The target is a bacterial GIY-YIG domain-containing protein.

Target sequence: MNIKNREKEIEEIVNGVFKIIDKDNIDEIKYDVISRGCPHEPKGLPKNKMGIYMFIYGDRFLKIGRVGNKSNARFVSQHYNPNSSKSNLAKSILKDEDMKDFNLDEKSVGKWIKDECFRIDILVDDSLGIRALSVIESILQYKYKPIYEGFKSQR

Starting nanobody, numbered sequentially along the chain: QVKLQQSGGGLVQPGGSLRLSCAASESVISYGLTGWYRQAPGNQRELVATIKPFGRIDYADSVKGRFTISRDNAKNTVYLQMNNLEPGDTAVYYCNLKVLSEGGRVYDYWGQGTQVTVSS

Predicted complex (target, then binder):
């Protein structure tokens, strides 16, 4: 996996969306693409930021999602604990018959995600607005076709 | 279809060294879970060493400090350097590649096997 090439692709997508958004002061809105690495530790949302998170195993994206500034738990913790929410990465992995060879269970899957998956985050100022963030997320989901994005008919 | 072609191996005296090679027919070594397994007659196949997709390496306790796994992504090849060999290392060695494909399937590929015999 060439992570620098992925980061550059992601930056091009964000910049492309910024060019087409009709929003006052768009050129004042800042974003950061942050590789958390593998192994990784999740980091909380900074004040007044929204986020997109991306989980990668090998050459495949597993999950891509977005959070507003009020959803820190989803950004930092829920995807590592299968019982934390109705839909999260850990739960998706445990339900996936194709992942059975990894011998994961409720106790081990959170650590496996941190140890074996690469995480990339996009942090963006709240002032962008959630509708624009959702456009960025949708383009990333279309381009990278994450395994657990929830729309199997779009695979 | 990925094919894994093994080479190396043979007969060696205790304390000796061998290097095993496993070449993939496609450029998949860099992002697959790669590893070496071995199987002695009458025994179950056991894990020897792995390289995880993002580079983390793990060894079985029985070979730590004596064996080194490595990969050359440009040659699509994974290696096992075996030093200070003991009679207990006698086995058929298999390379393995697991790849998570588009659509989420896990494809599991095995090399043909290479005999290593450590005999005084």

All structures and binding effects described here are model predictions, and experiments might show something different.

## Step 1: K52N and G103D

Together, K52N in CDR2 and G103D in CDR3 are expected to reduce affinity. In the starting design, binder K52 forms a salt bridge with target E116, while G103 only grazes target R155. The variant cannot be placed reliably on the target, so its contacts offer no explanation. The starting design remains the template.

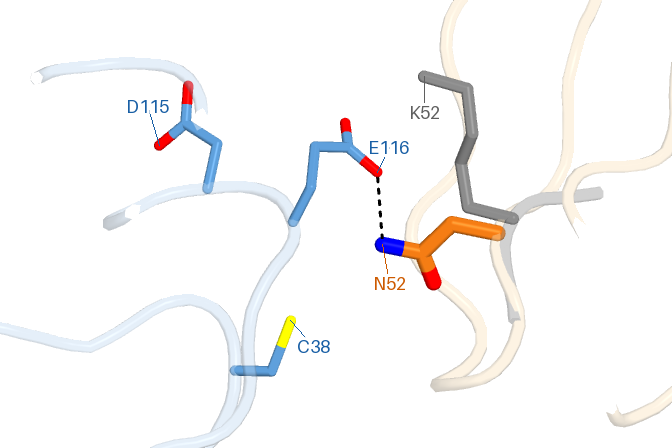
K52N near target C38, D115 and E116, with the old side chain in gray, the new one in orange and target residues in blue. Throughout, dashed lines are the polar contacts of just the one model drawn; the text goes by what most predictions agree on, which may be fewer bonds.

## Step 2: K52S and S101A

With K52S in CDR2 and S101A in CDR3, predicted affinity increases greatly. S52 trades the salt bridge to target E116 for a hydrogen bond, and binder R56, already paired with that glutamate, now also packs against it. The shorter side chain may leave the arginine more room.

Binder position 101 stays at the fringe of the interface. Elsewhere, V106 gains a backbone hydrogen bond to target D98, and Y31 loses its packing on target G58. The gain cannot be assigned to either edit alone, and both enter the template.

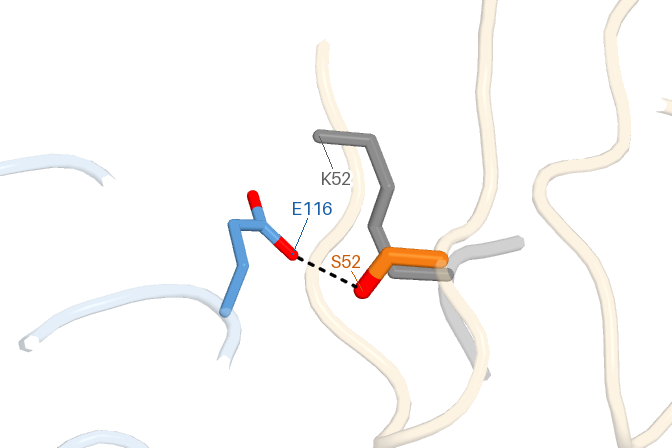
K52S beside target E116.

## Step 3: V99Y

The CDR3 edit V99Y is expected to enhance affinity. Valine makes no lasting contact, whereas tyrosine lies against target D59 and hydrogen-bonds to both D59 and R60. Its length and hydroxyl group appear to suit this charged patch. Binder Y31 also picks up contact with target M1, and V99Y is carried forward.

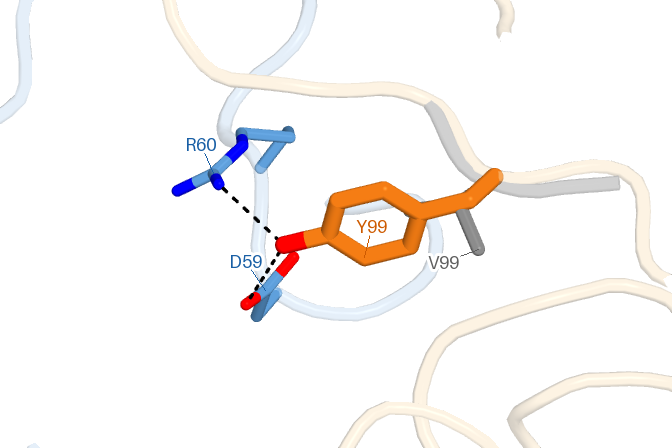
V99Y with target D59 and R60.

## Step 4: G104S

G104S, in CDR3, is far inferior to the template by the score. Both residues only brush target D96, D98 and I147, but other contacts disappear: binder Y31 with target M1, binder L33 with target F102, and the hydrogen bond from binder Y99 to target D59. Glycine may permit a loop shape that serine disfavors. The template keeps G104.

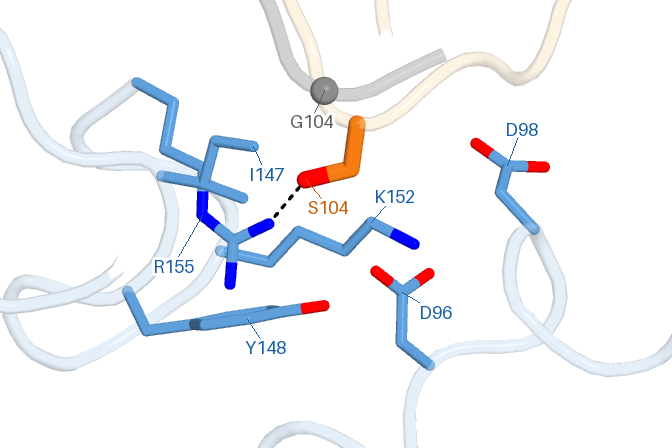
G104S among target residues including D96, D98 and I147.

## Step 5: L100R and A101L

When CDR3 takes L100R and A101L, predicted affinity decreases sharply. Binder L100 rests against target Y57, R60 and I147 and makes a backbone hydrogen bond to R60, which A101 hardly reaches. The variant has no dependable pose. A positive charge beside target R60, or crowding from the larger side chains, could be responsible. Neither edit is kept.

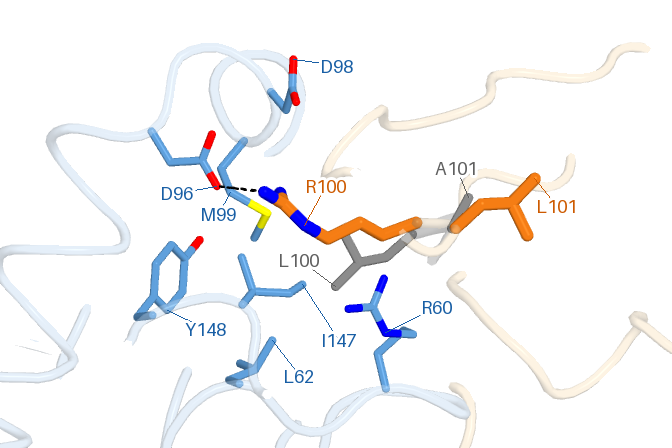
L100R and A101L with nearby target residues, including R60, M99 and I147.

## Step 6: K98N and G104S

Pairing K98N with G104S in CDR3 is expected to reduce affinity greatly. In the template, binder K98 lies against target D101 and G104 sits at the edge of the site, but the new contacts are too uncertain to read. G104S is already very costly alone, so this step says little about K98N. Both are dropped.

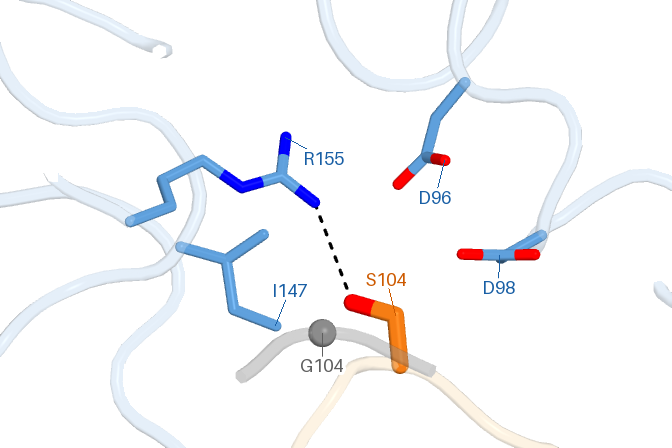
G104S near target D96, D98, I147 and R155.

## Step 7: Y99V and A101S

Y99V and A101S restore two starting residues, and the result is inferior by the score. Valine gives up the hydrogen bonds to target D59 and R60, and binder Y31 loses target M1. S101 makes only glancing contacts. This mirrors step 3 and supports a role for the tyrosine, which stays in the template along with A101.

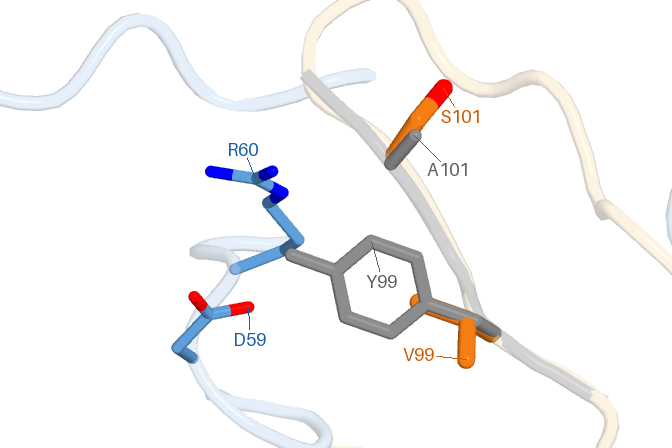
Y99V and A101S beside target D59 and R60.

## Step 8: F54Y and Y99G

After F54Y in CDR2 and Y99G in CDR3, predicted affinity decreases steeply. Binder F54 sits in a largely hydrophobic patch formed by target C38, I56, Y57 and F118. Tyrosine adds a hydrogen bond to the backbone of target G58 but loses I56 and Y57, while G99 loses the bonds to target D59 and R60.

Binder V106 gains contact with target M99 but gives up its backbone bond to target D98. Either edit could contribute to the decline, and the template takes neither.

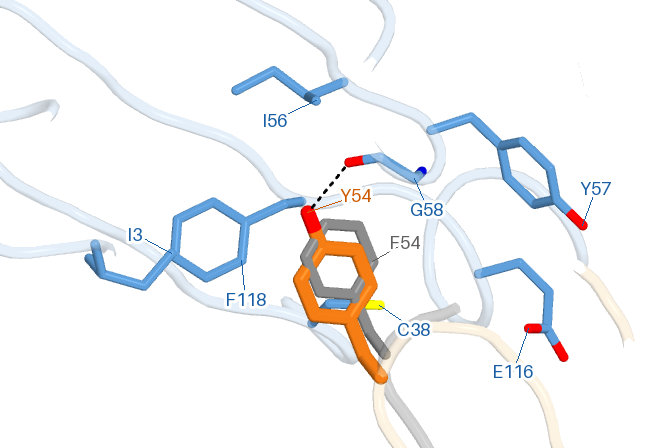
F54Y among target residues including C38, I56, Y57, G58 and F118.

## Step 9: G104Y

On its own, G104Y is expected to reduce affinity by a wide margin. The ring finds new packing against target I147 and R155, yet binder Y99 loses its hydrogen bonds to target D59 and R60, and Y31 loses target M1. As with serine, a side chain here seems to disturb contacts elsewhere, which may matter more than the local gain. Glycine stays.

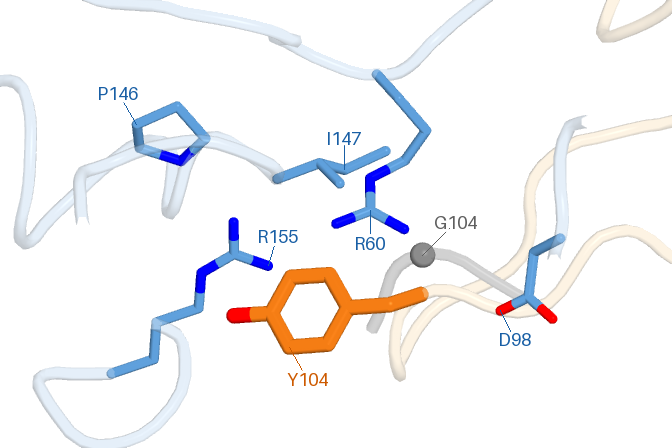
G104Y with surrounding target residues, including I147 and R155.

## Step 10: F54L and V106N

The variant with F54L in CDR2 and V106N in CDR3 is far inferior by the score. Leucine retains only target C38 from the patch that phenylalanine covers. N106 keeps the contacts with target D98 and adds a hydrogen bond to its backbone, but no longer packs against target F102. Both edits sacrifice nonpolar contact, which the extra bond apparently cannot replace, and both are discarded.

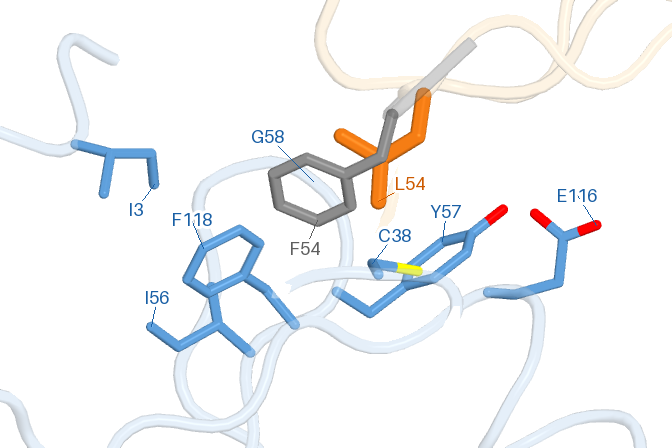
F54L near target residues including C38, I56, Y57 and F118.

## Step 11: S52W and L100P

With S52W in CDR2 and L100P in CDR3, predicted affinity decreases greatly. The variant's placement is unreliable, so any cause is conjecture. Tryptophan may be too bulky where S52 hydrogen-bonds to target E116. Proline constrains the backbone and lacks an amide hydrogen, which could upset the bond between binder position 100 and target R60. The template is unchanged.

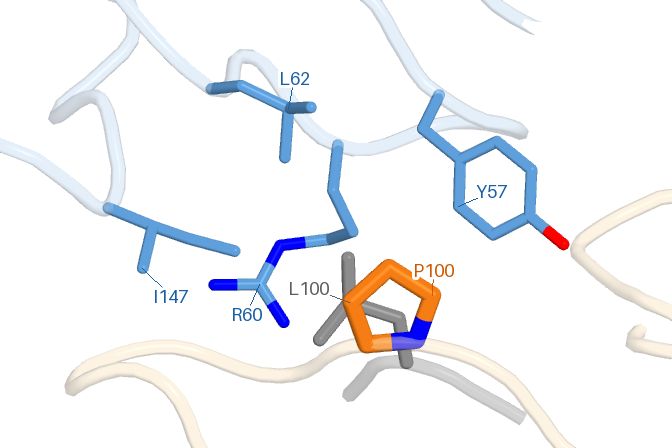
L100P with target Y57, R60, L62 and I147.

## Step 12: V28I and L100I

V28I in CDR1 and L100I in CDR3 are together expected to enhance affinity. I100 preserves the packing on target Y57 and R60 and the backbone bond to R60, while exchanging target I147 for M99 and F102. Binder F54 also gains contact with target G58.

Binder position 28 has no stable contact before or after. A better fit of isoleucine's branched shape at position 100 is therefore the likelier cause, though that edit is not tested alone. Both edits join the template.

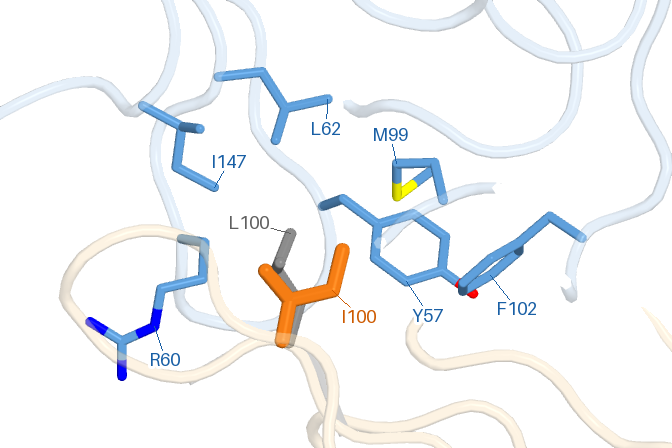
L100I among target Y57, R60, L62, M99, F102 and I147.

## Step 13: I57L and D58E

The CDR2 edits I57L and D58E leave predicted affinity about the same. Neither residue at binder position 57 engages the target. D58 lies close to the like-charged target E116 and E58 does not, but that relief brings no evident benefit in this pair. The edits are not adopted.

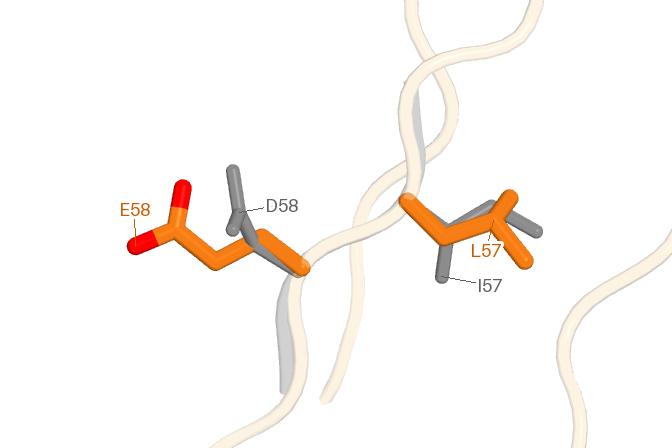
I57L and D58E, with no target residue close enough to be drawn.

## Step 14: Y99F and E102A

Combining Y99F and E102A in CDR3 gives a design that is far inferior by the score. Lacking the hydroxyl, F99 only skims target D59 and R60, and binder V106 loses its backbone bond to target D98. E102A removes a negative charge in light contact with target R60 and K145. Lost hydrogen bonds and weaker charge attraction may both contribute, and neither edit is retained.

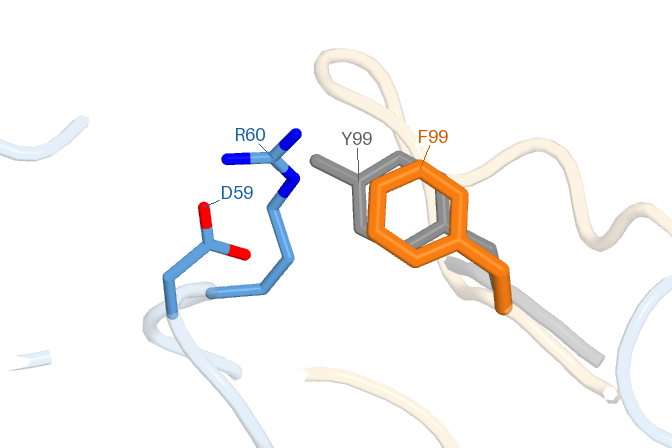
Y99F beside target D59 and R60.

## Step 15: I57L and R105K

I57L in CDR2 with R105K in CDR3 is roughly level with the template by the score. L57 again makes no lasting contact, and lysine preserves arginine's positive charge and marginal contact with target D98. Such conservative edits seem tolerated at the periphery, but they are not carried forward.

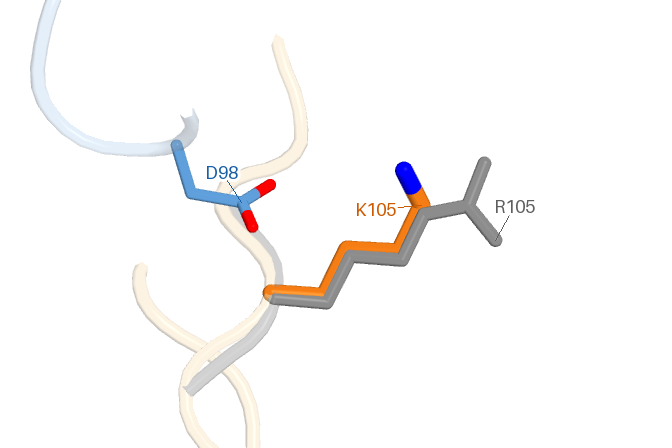
R105K near target D98.

## Step 16: S30G

S30G, in CDR1, is expected to make little difference to affinity. Neither residue holds a contact with the target, and neighboring binder Y31 loses its packing on target M1 at no clear cost. The template keeps S30.

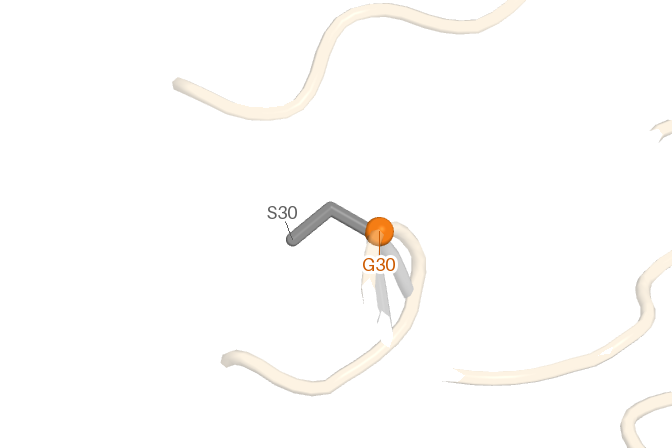
S30G, with no target residue near enough to be shown.

## Step 17: A101D and R105N

When A101D and R105N are made in CDR3, predicted affinity decreases sharply. Binder A101 and R105 only graze target R60 and D98, respectively, and the variant yields no trustworthy pose, so contacts do not explain the drop. One possibility is that a more negative loop is poorly suited to the acidic residues around target D98. Both edits are dropped.

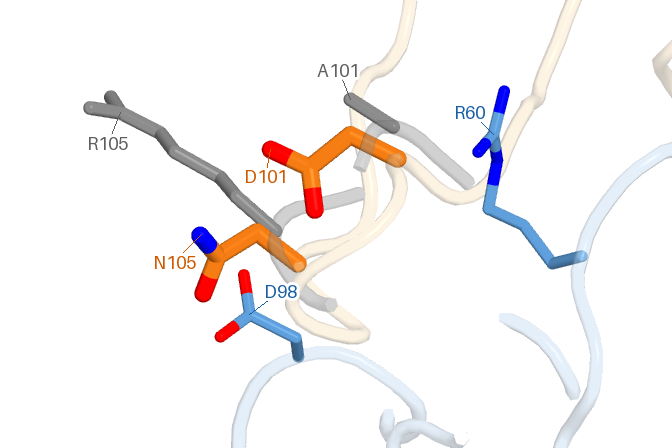
A101D and R105N laid onto the template's pose, with target R60 and D98.

## The final design

The best design is the template from step 12, carrying V28I, K52S, V99Y, L100I and S101A. Its predicted affinity is far higher than that of the start, and its interface is modelled with confidence.

Final sequence: QVKLQQSGGGLVQPGGSLRLSCAASESIISYGLTGWYRQAPGNQRELVATISPFGRIDYADSVKGRFTISRDNAKNTVYLQMNNLEPGDTAVYYCNLKYIAEGGRVYDYWGQGTQVTVSS

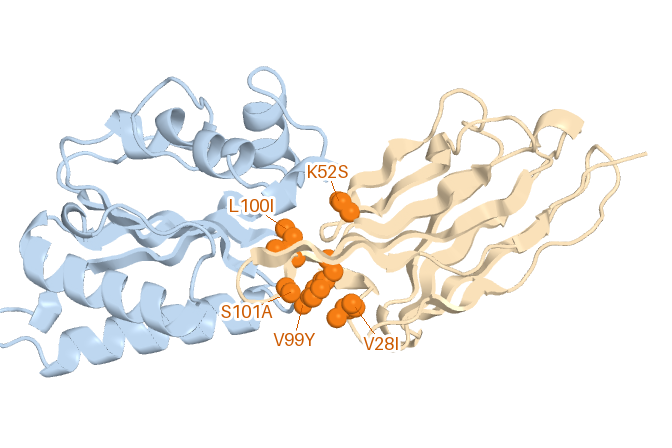
The whole final complex, with the target in pale blue, the binder in pale orange and side chains that differ from the start as orange spheres.

## What this target wants from a binder

The predictions favor an interface carried by CDR2 and CDR3, supported by CDR1 Y31 against target M1, G58 and D59. In CDR2, they favor phenylalanine at 54 for the patch around target C38, I56, Y57 and F118, with P53 packed alongside. A small polar residue at 52 and arginine at 56 suit the acidic site formed by target D115 and E116.

In CDR3, the predictions favor tyrosine at 99 for hydrogen bonds to target D59 and R60. Branched hydrophobic residues fit at 100 and 106, where isoleucine and valine both meet target F102 and make backbone bonds to target R60 and D98, respectively. Position 104 is best left as glycine.

The predictions argue against replacing that glycine, even to gain contacts. With less certainty, because these edits come in pairs, they also disfavor bulk at binder position 52, replacing F54, removing the Y99 hydroxyl, arginine or proline at 100, a polar residue at 106, and a shift toward negative charge at 101 and 105.